# Designing a minibinder for a Branchiostoma Notch-like protein

The target is Neurogenic locus notch homolog protein 1-like from Branchiostoma, possibly a single domain of it: MESDVDHCFPGACENGGTCIYGLDTFTCMCQPGFKGERCQTAPCSEDYDPPMNGAVACALTDDTTGAMFCTVFCQGDKEFAIEPAQAYSCRADGEWFADSDLVVGQGSPWPDCTGRYRPGRPHFVGDVHYFYGNDCHSSAAEIISNFQQLFNQLVSSQPGETSTVRQLVVECGGTA

The starting design is a 73-residue minibinder: SKNLLQDLLYLKLALIFMIKAINKGKFSKEVKKYYKEVKKLYKEIKKNPDDEELIERAIAVVKSFKRWYRRNQ

The two are predicted to dock like this:
């Protein structure tokens, strides 16, 4: 057996995943519904794509069930195809809910970002829903900061368990 | 396990959705009934965050609203 090197470390697998060591690396065996190399992807994220020309950021709000809370973003020189909800909740039952109607017929509950239809038109929502770095990947810190601001506005005055984000994931959409 | 934060966020999004639906005008009387009940429960939950039965009632009302709203589209 050539797997005498243990690459497992505390926290190697998230969300209750079990670390299994291998030859040069580790493998996580995830709880039902979780995915990713470290089980970082919750059940609800399987049924969506990030906005084209944009991003989605999600916080895991329930470690046991994989429930999550998400917000979407567009690159600053783009616009949402239709006005998005402020936030999207996915509870343990895997169903999305938001503060406005979900987008239907395309797999994701939120719209994509497109070229700006009328260049002089204000953005649909506040600037915090847009990122202005060179691309989504280079804007990750900006997106995370904006997500935290939006999240705090919605969770303010929450008693008991503080929403220490155990897993904050930013996923970049494709570009066109 | 129970997560108060997730439940309060869910209820808050539901209240905002109902306000938007009321402002659109269609079925506003029916939506107002759901809104008033969920809003009352939401306020009670914030005063008594350990009352799991209160939380379960509020979520059930939102789920009932979702079923009703879907049927009447």
């Amino acid at each position: 057996m050539e797997s005498d090197v243990d690459h497992c470390f505390p926290g190697a697998c998230e969300n209750g995943g079990t670390c299994i060591y291998g030859l040069d690396t580790f493998t996580c065996m995830c709880q039902p519904g979780f995915k990713g190399e470290r089980c970082q992807t919750a059940p609800c994220s399987e049924d969506y794509d990030p906005p084209m020309n944009g991003a989605v950021a999600c916080a895991l709000t329930d470690d046991t069930t994989g429930a999550m809370f998400c917000t979407v973003f567009c690159q600053g020189d783009k616009e949402f195809a239709i006005e998005p909800a402020q936030a999207y909740s996915c509870r343990a039952d895997g169903e999305w809910f938001a503060d406005s109607d979900l987008v239907v017929g395309q797999g994701s509950p939120w719209p994509d970002c497109t070229g700006r239809y009328r260049p002089g038109r204000p953005h649909f929502v506040g600037d915090v829903h847009y990122f202005y770095g060179n691309d989504c990947h280079s804007s990750a810190a900006e997106i995370i900061s904006n997500f935290q601001q939006l999240f705090n506005q919605l969770v303010s005055s929450q008693p008991g368990e503080t929403s220490t984000v155990r897993q904050l994931v930013v996923e970049c959409g494709g570009t066109a | 396990s129970k997560n108060l934060l997730q439940d309060l966020l869910y209820l808050k999004l539901a209240l905002i959705f109902m306000i938007k639906a009321i402002n659109k005008g269609k079925f506003s009387k029916e939506v107002k009934k759901y809104y008033k009940e969920v809003k009352k429960l939401y306020k009670e939950i914030k005063k008594n965050p350990d009352d799991e039965e209160l939380i379960e009632r509020a979520i059930a009302v939102v789920k009932s609203f979702k079923r009703w709203y879907r049927r009447n589209q």

The site spans target strands bearing T61, A67, F69 and S89, loops bearing R91 and F97 through D101, and a helix bearing F151, L154 and V155. The binder meets it mainly through its first helix. Every structure and outcome here is computed, with no experimental measurement involved. Each trial mutates the incumbent, the best binder so far, and is compared with it.

## The first helix

What happens with I16R, which replaces an isoleucine resting on target D99? It is predicted to impair binding. The arginine only grazes target Q86, D99 and L154, and binder contacts with target T61 and F69 disappear. Placing a positive charge near an aspartate apparently does not guarantee a salt bridge.

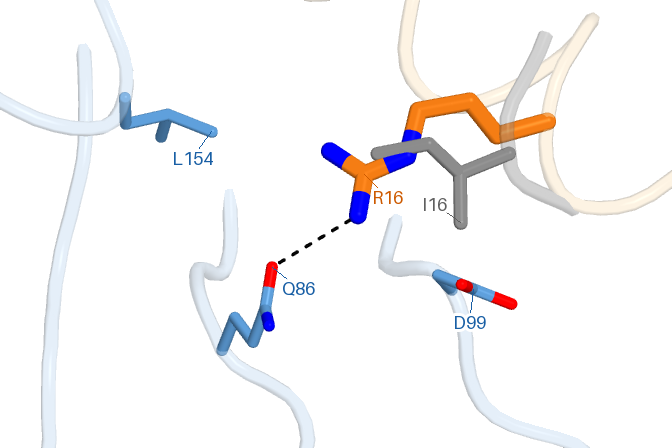
I16R beside target Q86, D99 and L154, with the old side chain gray, the new one orange and target residues blue. Throughout, dashed lines are the polar contacts of just the one model drawn; the discussion ignores those that don't recur across predictions.

How does L5I+L9D+I59M fare, given that L5 lies on target V155 and S163, L9 on F69, F151 and V155, and I59 brushes R91? It is far inferior by the score, with no reliable binding pose. Burying aspartate in the hydrophobic patch at position 9 is the likeliest cost.

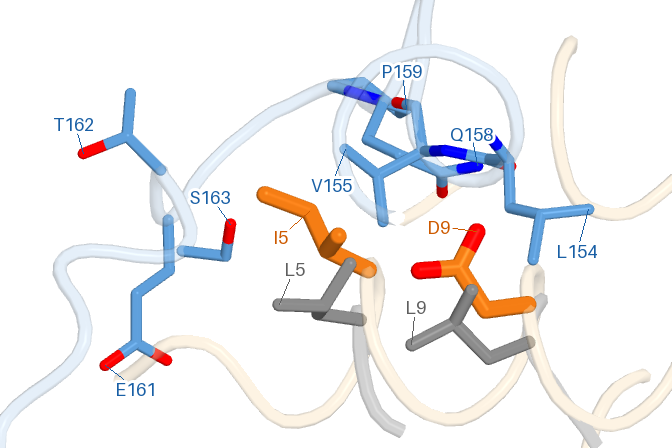
L5I and L9D, overlaid on the incumbent's pose, near target L154, V155 and S163.

What about L9R+L13H+I16K? L9 and I16 sit as before, and L13 nestles among target F69, A87, S89, F97, A98 and D99. The combination is predicted to be severely damaging, and its placement is uncertain. Three nonpolar contacts turn polar together, probably making the helix face costly to bury.

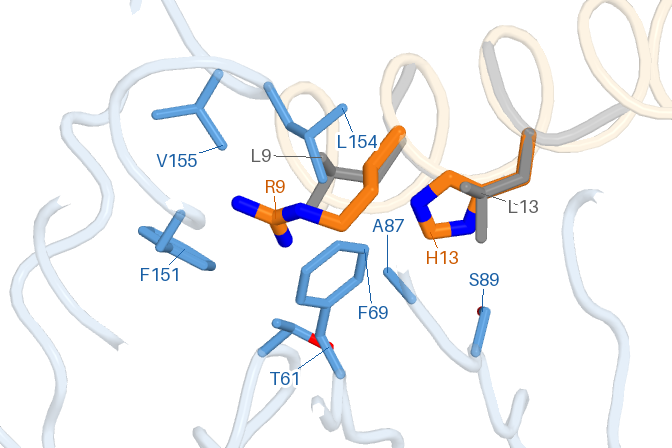
L13H and L9R, overlaid on the incumbent's pose, near target F69, A87, F151 and V155.

How does the all-nonpolar set L5I+A14L+I16F do, altering contacts with target V155, F97 and D99 respectively? It is expected to be a much weaker binder, and no dependable pose emerges. Shape may matter as much as hydrophobicity, since two side chains grow and one branches differently.

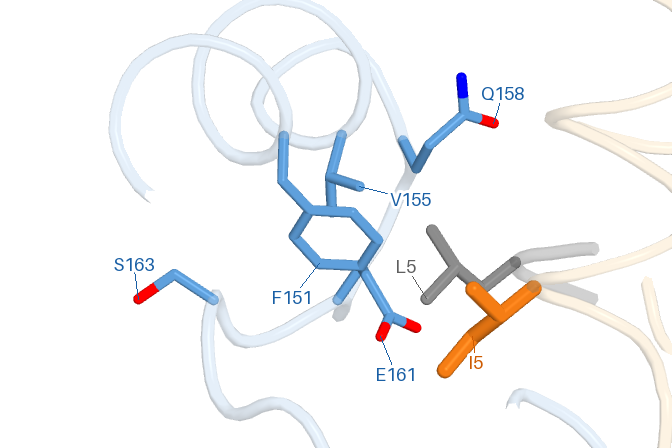
L5I near target F151, V155 and S163.

What follows from Q6P+I16M+W68F? Q6 hydrogen-bonds to target T61 and S89 and touches A67, I16 rests on D99, and W68 has no lasting target contact. This set is computed to be favorable and becomes the incumbent. P6 lies against target T61 and A67 without those hydrogen bonds, M16 stays on D99, and F68 remains unengaged. Binder L5, Y10 and L13 gain target T61, E95 and Y88 respectively, while L13 loses F69. Proline may suit this spot near the helix's start, but no mutation can be credited individually.

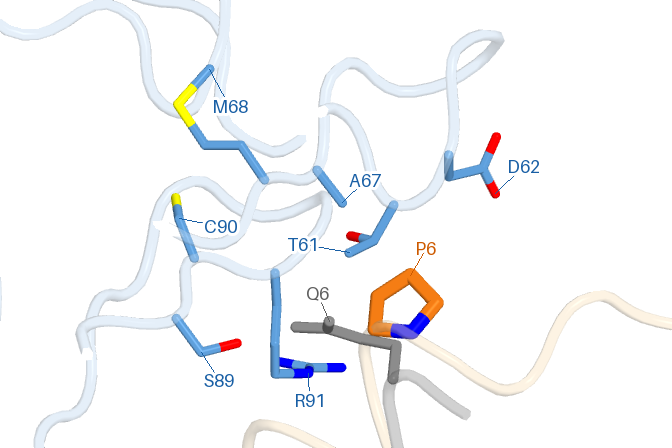
Q6P near target T61, A67 and S89.

What does D7N+L13F do to a design whose D7 forms a salt bridge with target R91 and whose L13 fills the central pocket beside F97? It is predicted to impair binding greatly, leaving no credible pose. The lost charge, a ring too large for the pocket, or both could be responsible.

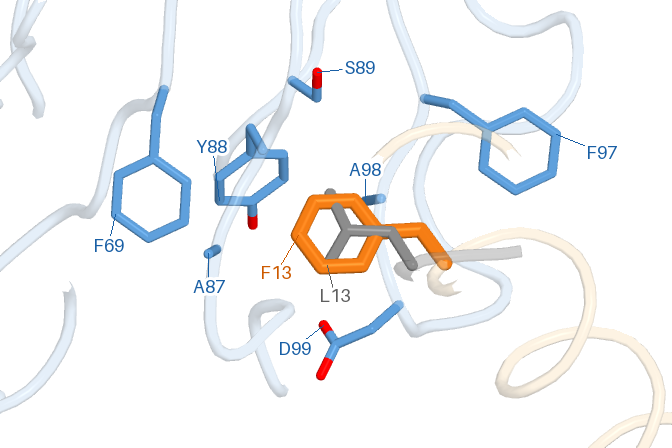
L13F among target F69, A87, Y88, S89 and F97.

## The surfaces around target T61, V155 and D99

How does L5Y compare, when the leucine touches target T61 and V155? It is computed to be strongly unfavorable, and the binder cannot be placed reliably. As the only mutation, it suggests that this spot suits a compact aliphatic side chain better than a bulky ring with a hydroxyl.

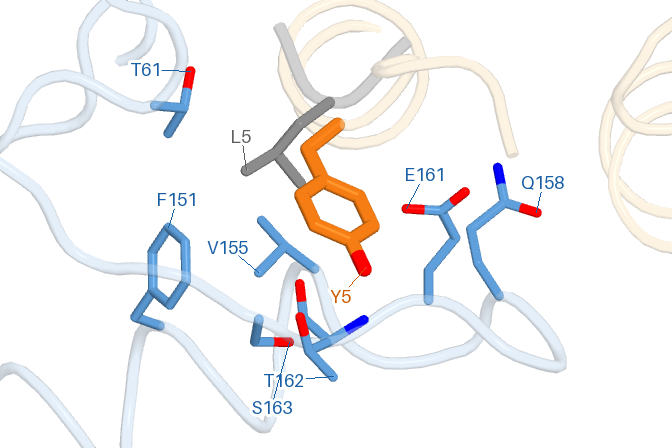
L5Y near target T61, F151, V155 and S163.

What comes of P6E+K20R, where P6 sits on target T61 and A67, and K20 binds both the backbone and carboxylate of D99? The pair is far inferior by the score and yields no trustworthy pose. Glutamate may be unwelcome on that small, uncharged surface, or arginine may miss lysine's geometry.

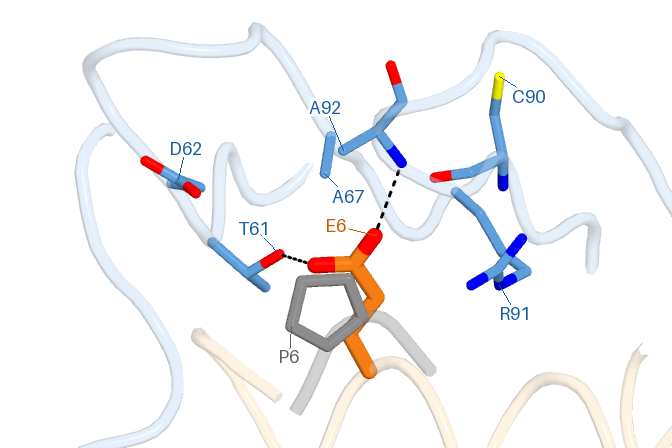
P6E near target T61, D62, A67 and R91.

Where does L5D+Y42F+E56Q land? L5 touches target T61 and V155, Y42 skims Q158, and E56 pairs with R91. It is predicted to be highly damaging. D5 and F42 hold no stable contact, Q56 merely brushes target R91, and binder N3 loses its hydrogen bond to T61. Giving up both a hydrophobic anchor and a salt bridge plausibly explains the drop.

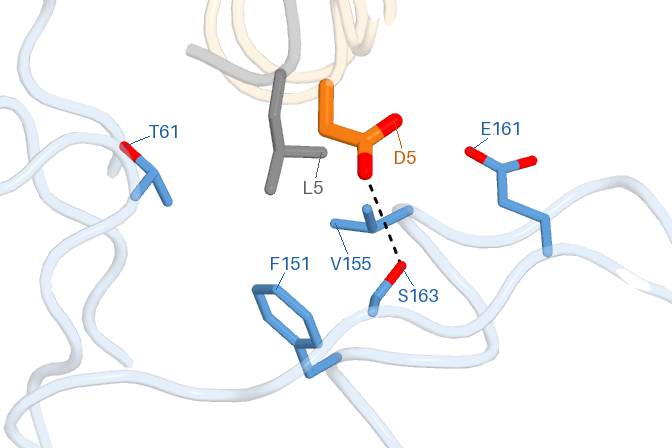
L5D near target T61, F151 and V155.

What is the effect of K12E+F17N+Y69W? K12 lies on target L154 and hydrogen-bonds to S157, F17 covers F97, D99 to D101 and V104, and binder Y69 grazes D101. The variant is expected to be a weaker binder. E12 just reaches target S157 and Q158, and W69 stays marginal. N17 keeps target F97 and D99 and hydrogen-bonds to the A98 backbone, which probably cannot repay the lost packing.

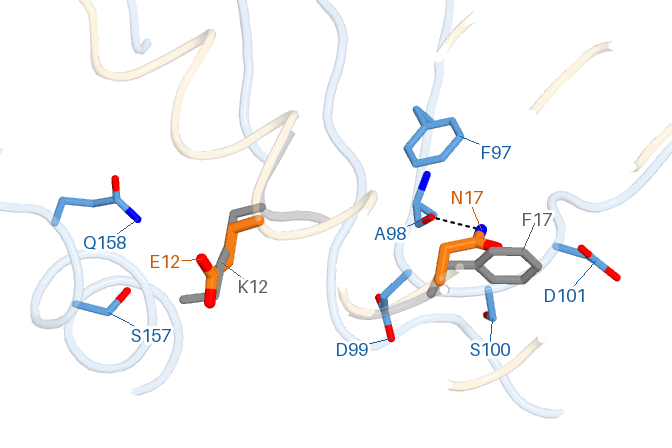
F17N and K12E near target F97 through D101, S157 and Q158.

How does P6Q+K46T perform, with P6 on target T61 and A67 and K46 lightly touching P159? It is computed to be very unfavorable, with no convincing pose. Losing proline may contribute, but the starting design docked with glutamine here, so the contacts do not explain so large a fall.

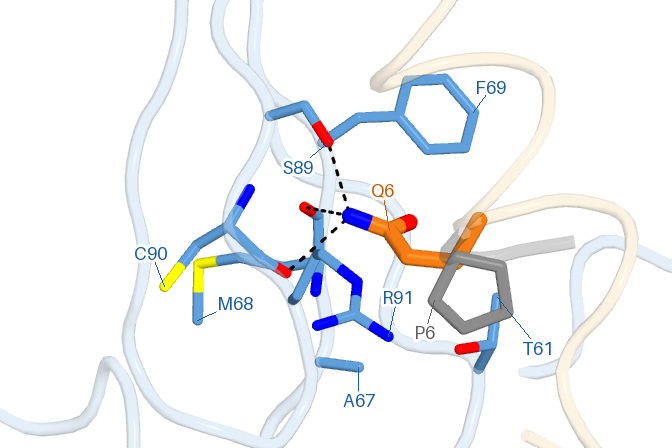
P6Q near target T61, A67 and S89.

What results from Y10N+K12H+L13Y? Y10 lies across target R91, E95 and F97, K12 meets L154 and S157, and L13 occupies the central pocket. The set is predicted to impair binding sharply, and its pose is unresolved. Shrinking position 10 probably sacrifices packing while tyrosine crowds the pocket, though these effects cannot be separated.

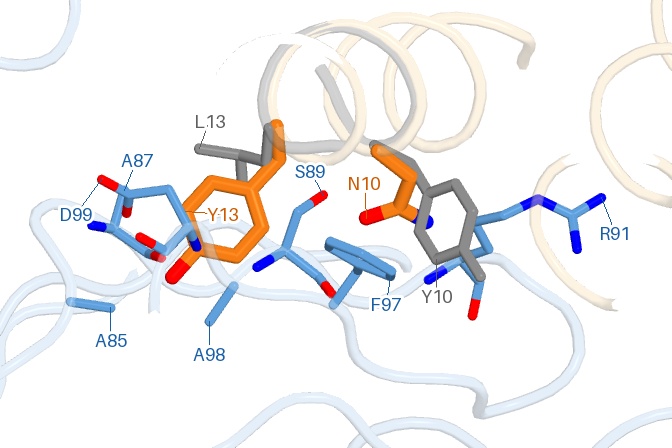
L13Y and Y10N, overlaid on the incumbent's pose, near target A87, R91, F97 and D99.

What does P6S alone do at the contact with target T61 and A67? It is inferior by the score. Serine brushes several target residues without settling on any, and binder N3 and L5 both lose their hold on T61. Proline's rigid ring likely helps seat this end of the helix.

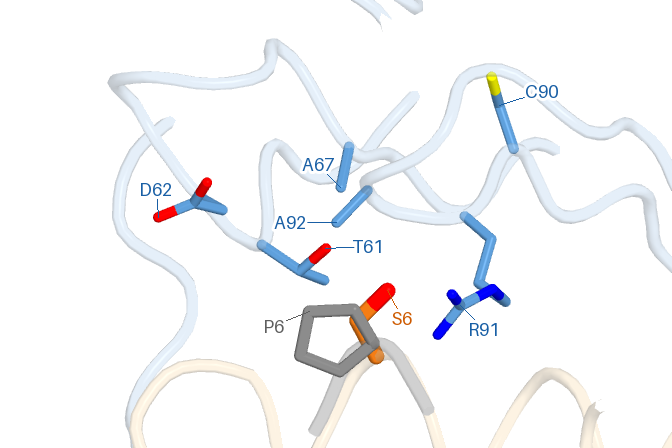
P6S near target T61, A67, C90 and R91.

How does N3A turn out, replacing a loop residue that hydrogen-bonds to the backbone of target T61? It is computed to be unfavorable. Alanine makes only a glancing contact with target D62. Its methyl group cannot hydrogen-bond, which suggests that the asparagine's bond is useful.

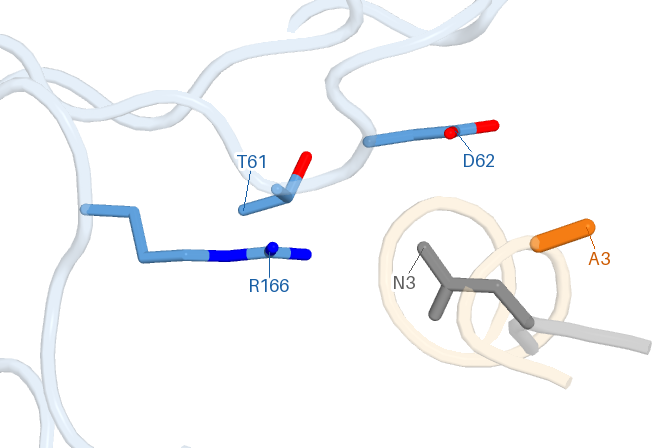
N3A near target T61, D62 and R166.

What happens with K12V+L13V+K24W, when K12 meets target L154 and S157, L13 fills the pocket, and K24 pairs with D101? It is expected to be a far weaker binder, lacking any reliable pose. Valine may underfill the pocket and is a poor helix former, and neither lysine's polar contact can be kept.

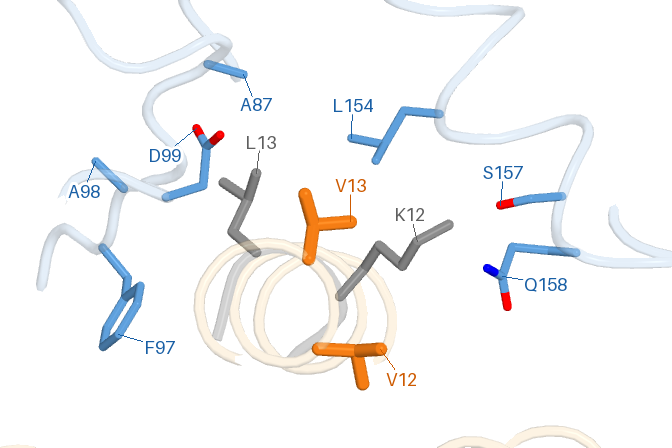
L13V and K12V, overlaid on the incumbent's pose, near target A87, F97, L154 and S157.

## The rim and the third helix

How does M16R+R67E+R71K rank, given that M16 rests on target D99 while R67 and R71 have no regular partner? It is predicted to be damaging. R16 forms a salt bridge with target D99, hydrogen-bonds to Q86 and touches L154, but binder L13 loses target A98. E67 and K71 stay unengaged. Both trials with arginine at 16 rank lower, perhaps because shielding its charge from water costs more than its contacts return.

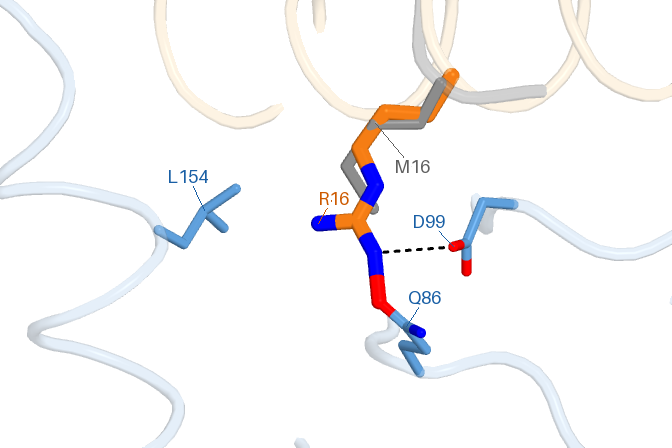
M16R beside target Q86, D99 and L154.

What about I19K+N23K, at two positions with no persistent target contact? The pair is superior by the score and is carried forward. Neither lysine engages the target. Binder M16 gains target Q86, while binder L9, Y10 and V62 lose target L154, E95 and F97 respectively. The contacts do not explain the gain, though lysine may suit the exposed helix surface or complement the acidic target from a distance.

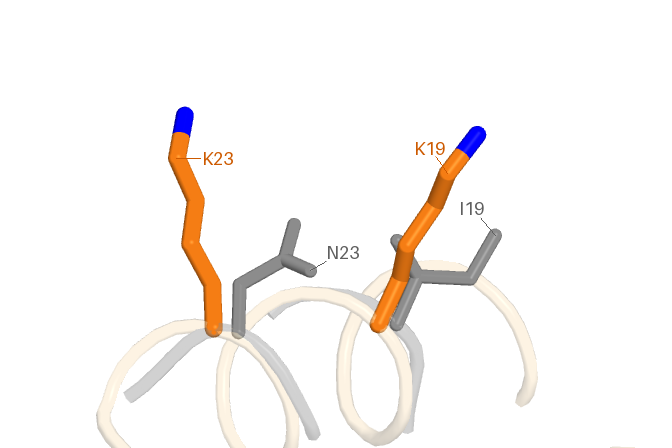
I19K and N23K, with no target residue close enough to be drawn.

What does K66L bring, replacing a lysine that pairs with target E95 and leans on F97? It is predicted to improve binding and becomes the incumbent. Leucine gives up the salt bridge but stays against target F97. Binder P6 gains target R91, K46 hydrogen-bonds to S157, and K63 no longer sits close to the like-charged R91, while I59 loses its contact there. A nonpolar neighbor for F97 is probably worth more than an exposed ion pair.

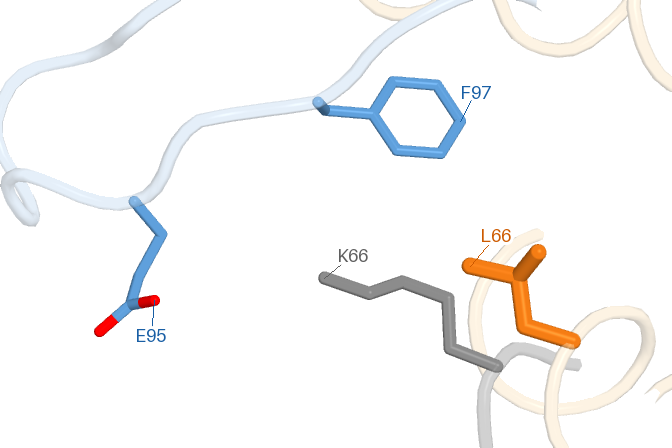
K66L beside target E95 and F97.

## The whole interface

The best design carries Q6P+I16M+I19K+N23K+K66L+W68F. It is far superior to the start by the score, and its interface is predicted with confidence.

Its sequence is: SKNLLPDLLYLKLALMFMKKAIKKGKFSKEVKKYYKEVKKLYKEIKKNPDDEELIERAIAVVKSFLRFYRRNQ

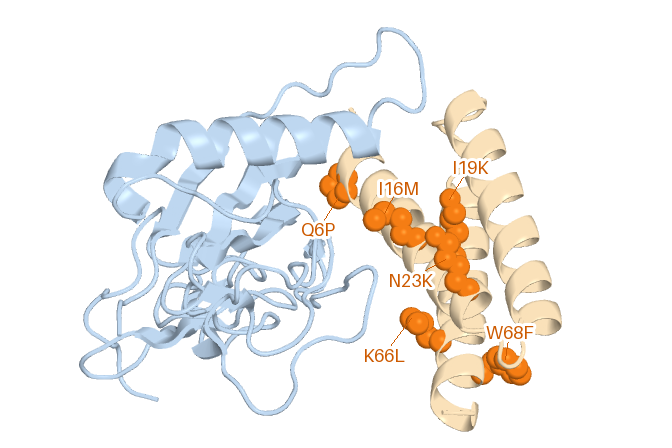
The final complex, with the target pale blue, the binder pale orange and side chains that differ from the start as orange spheres.

The predictions favor a closely fitted nonpolar face on the binder's first helix: L5 by target T61, L9 on F69, and L13 in the pocket between F69, A87 and F97. Y10, A14 and L66 cover target F97, and F17 spreads over the D99 to D101 loop. Proline suits position 6, and methionine suits 16.

Around that core, they favor keeping binder N3 for the target's T61 backbone, D7 for R91, K12 for L154 and K20 for D99, with lysines at 19 and 23. They argue against charges at 5, 9 or 16, a bulky ring at 5, and resizing L13. The evidence is firmest at 3, 5, 6, 16 and 66, which were each mutated alone, while the rest comes from combined mutations and modelled contacts.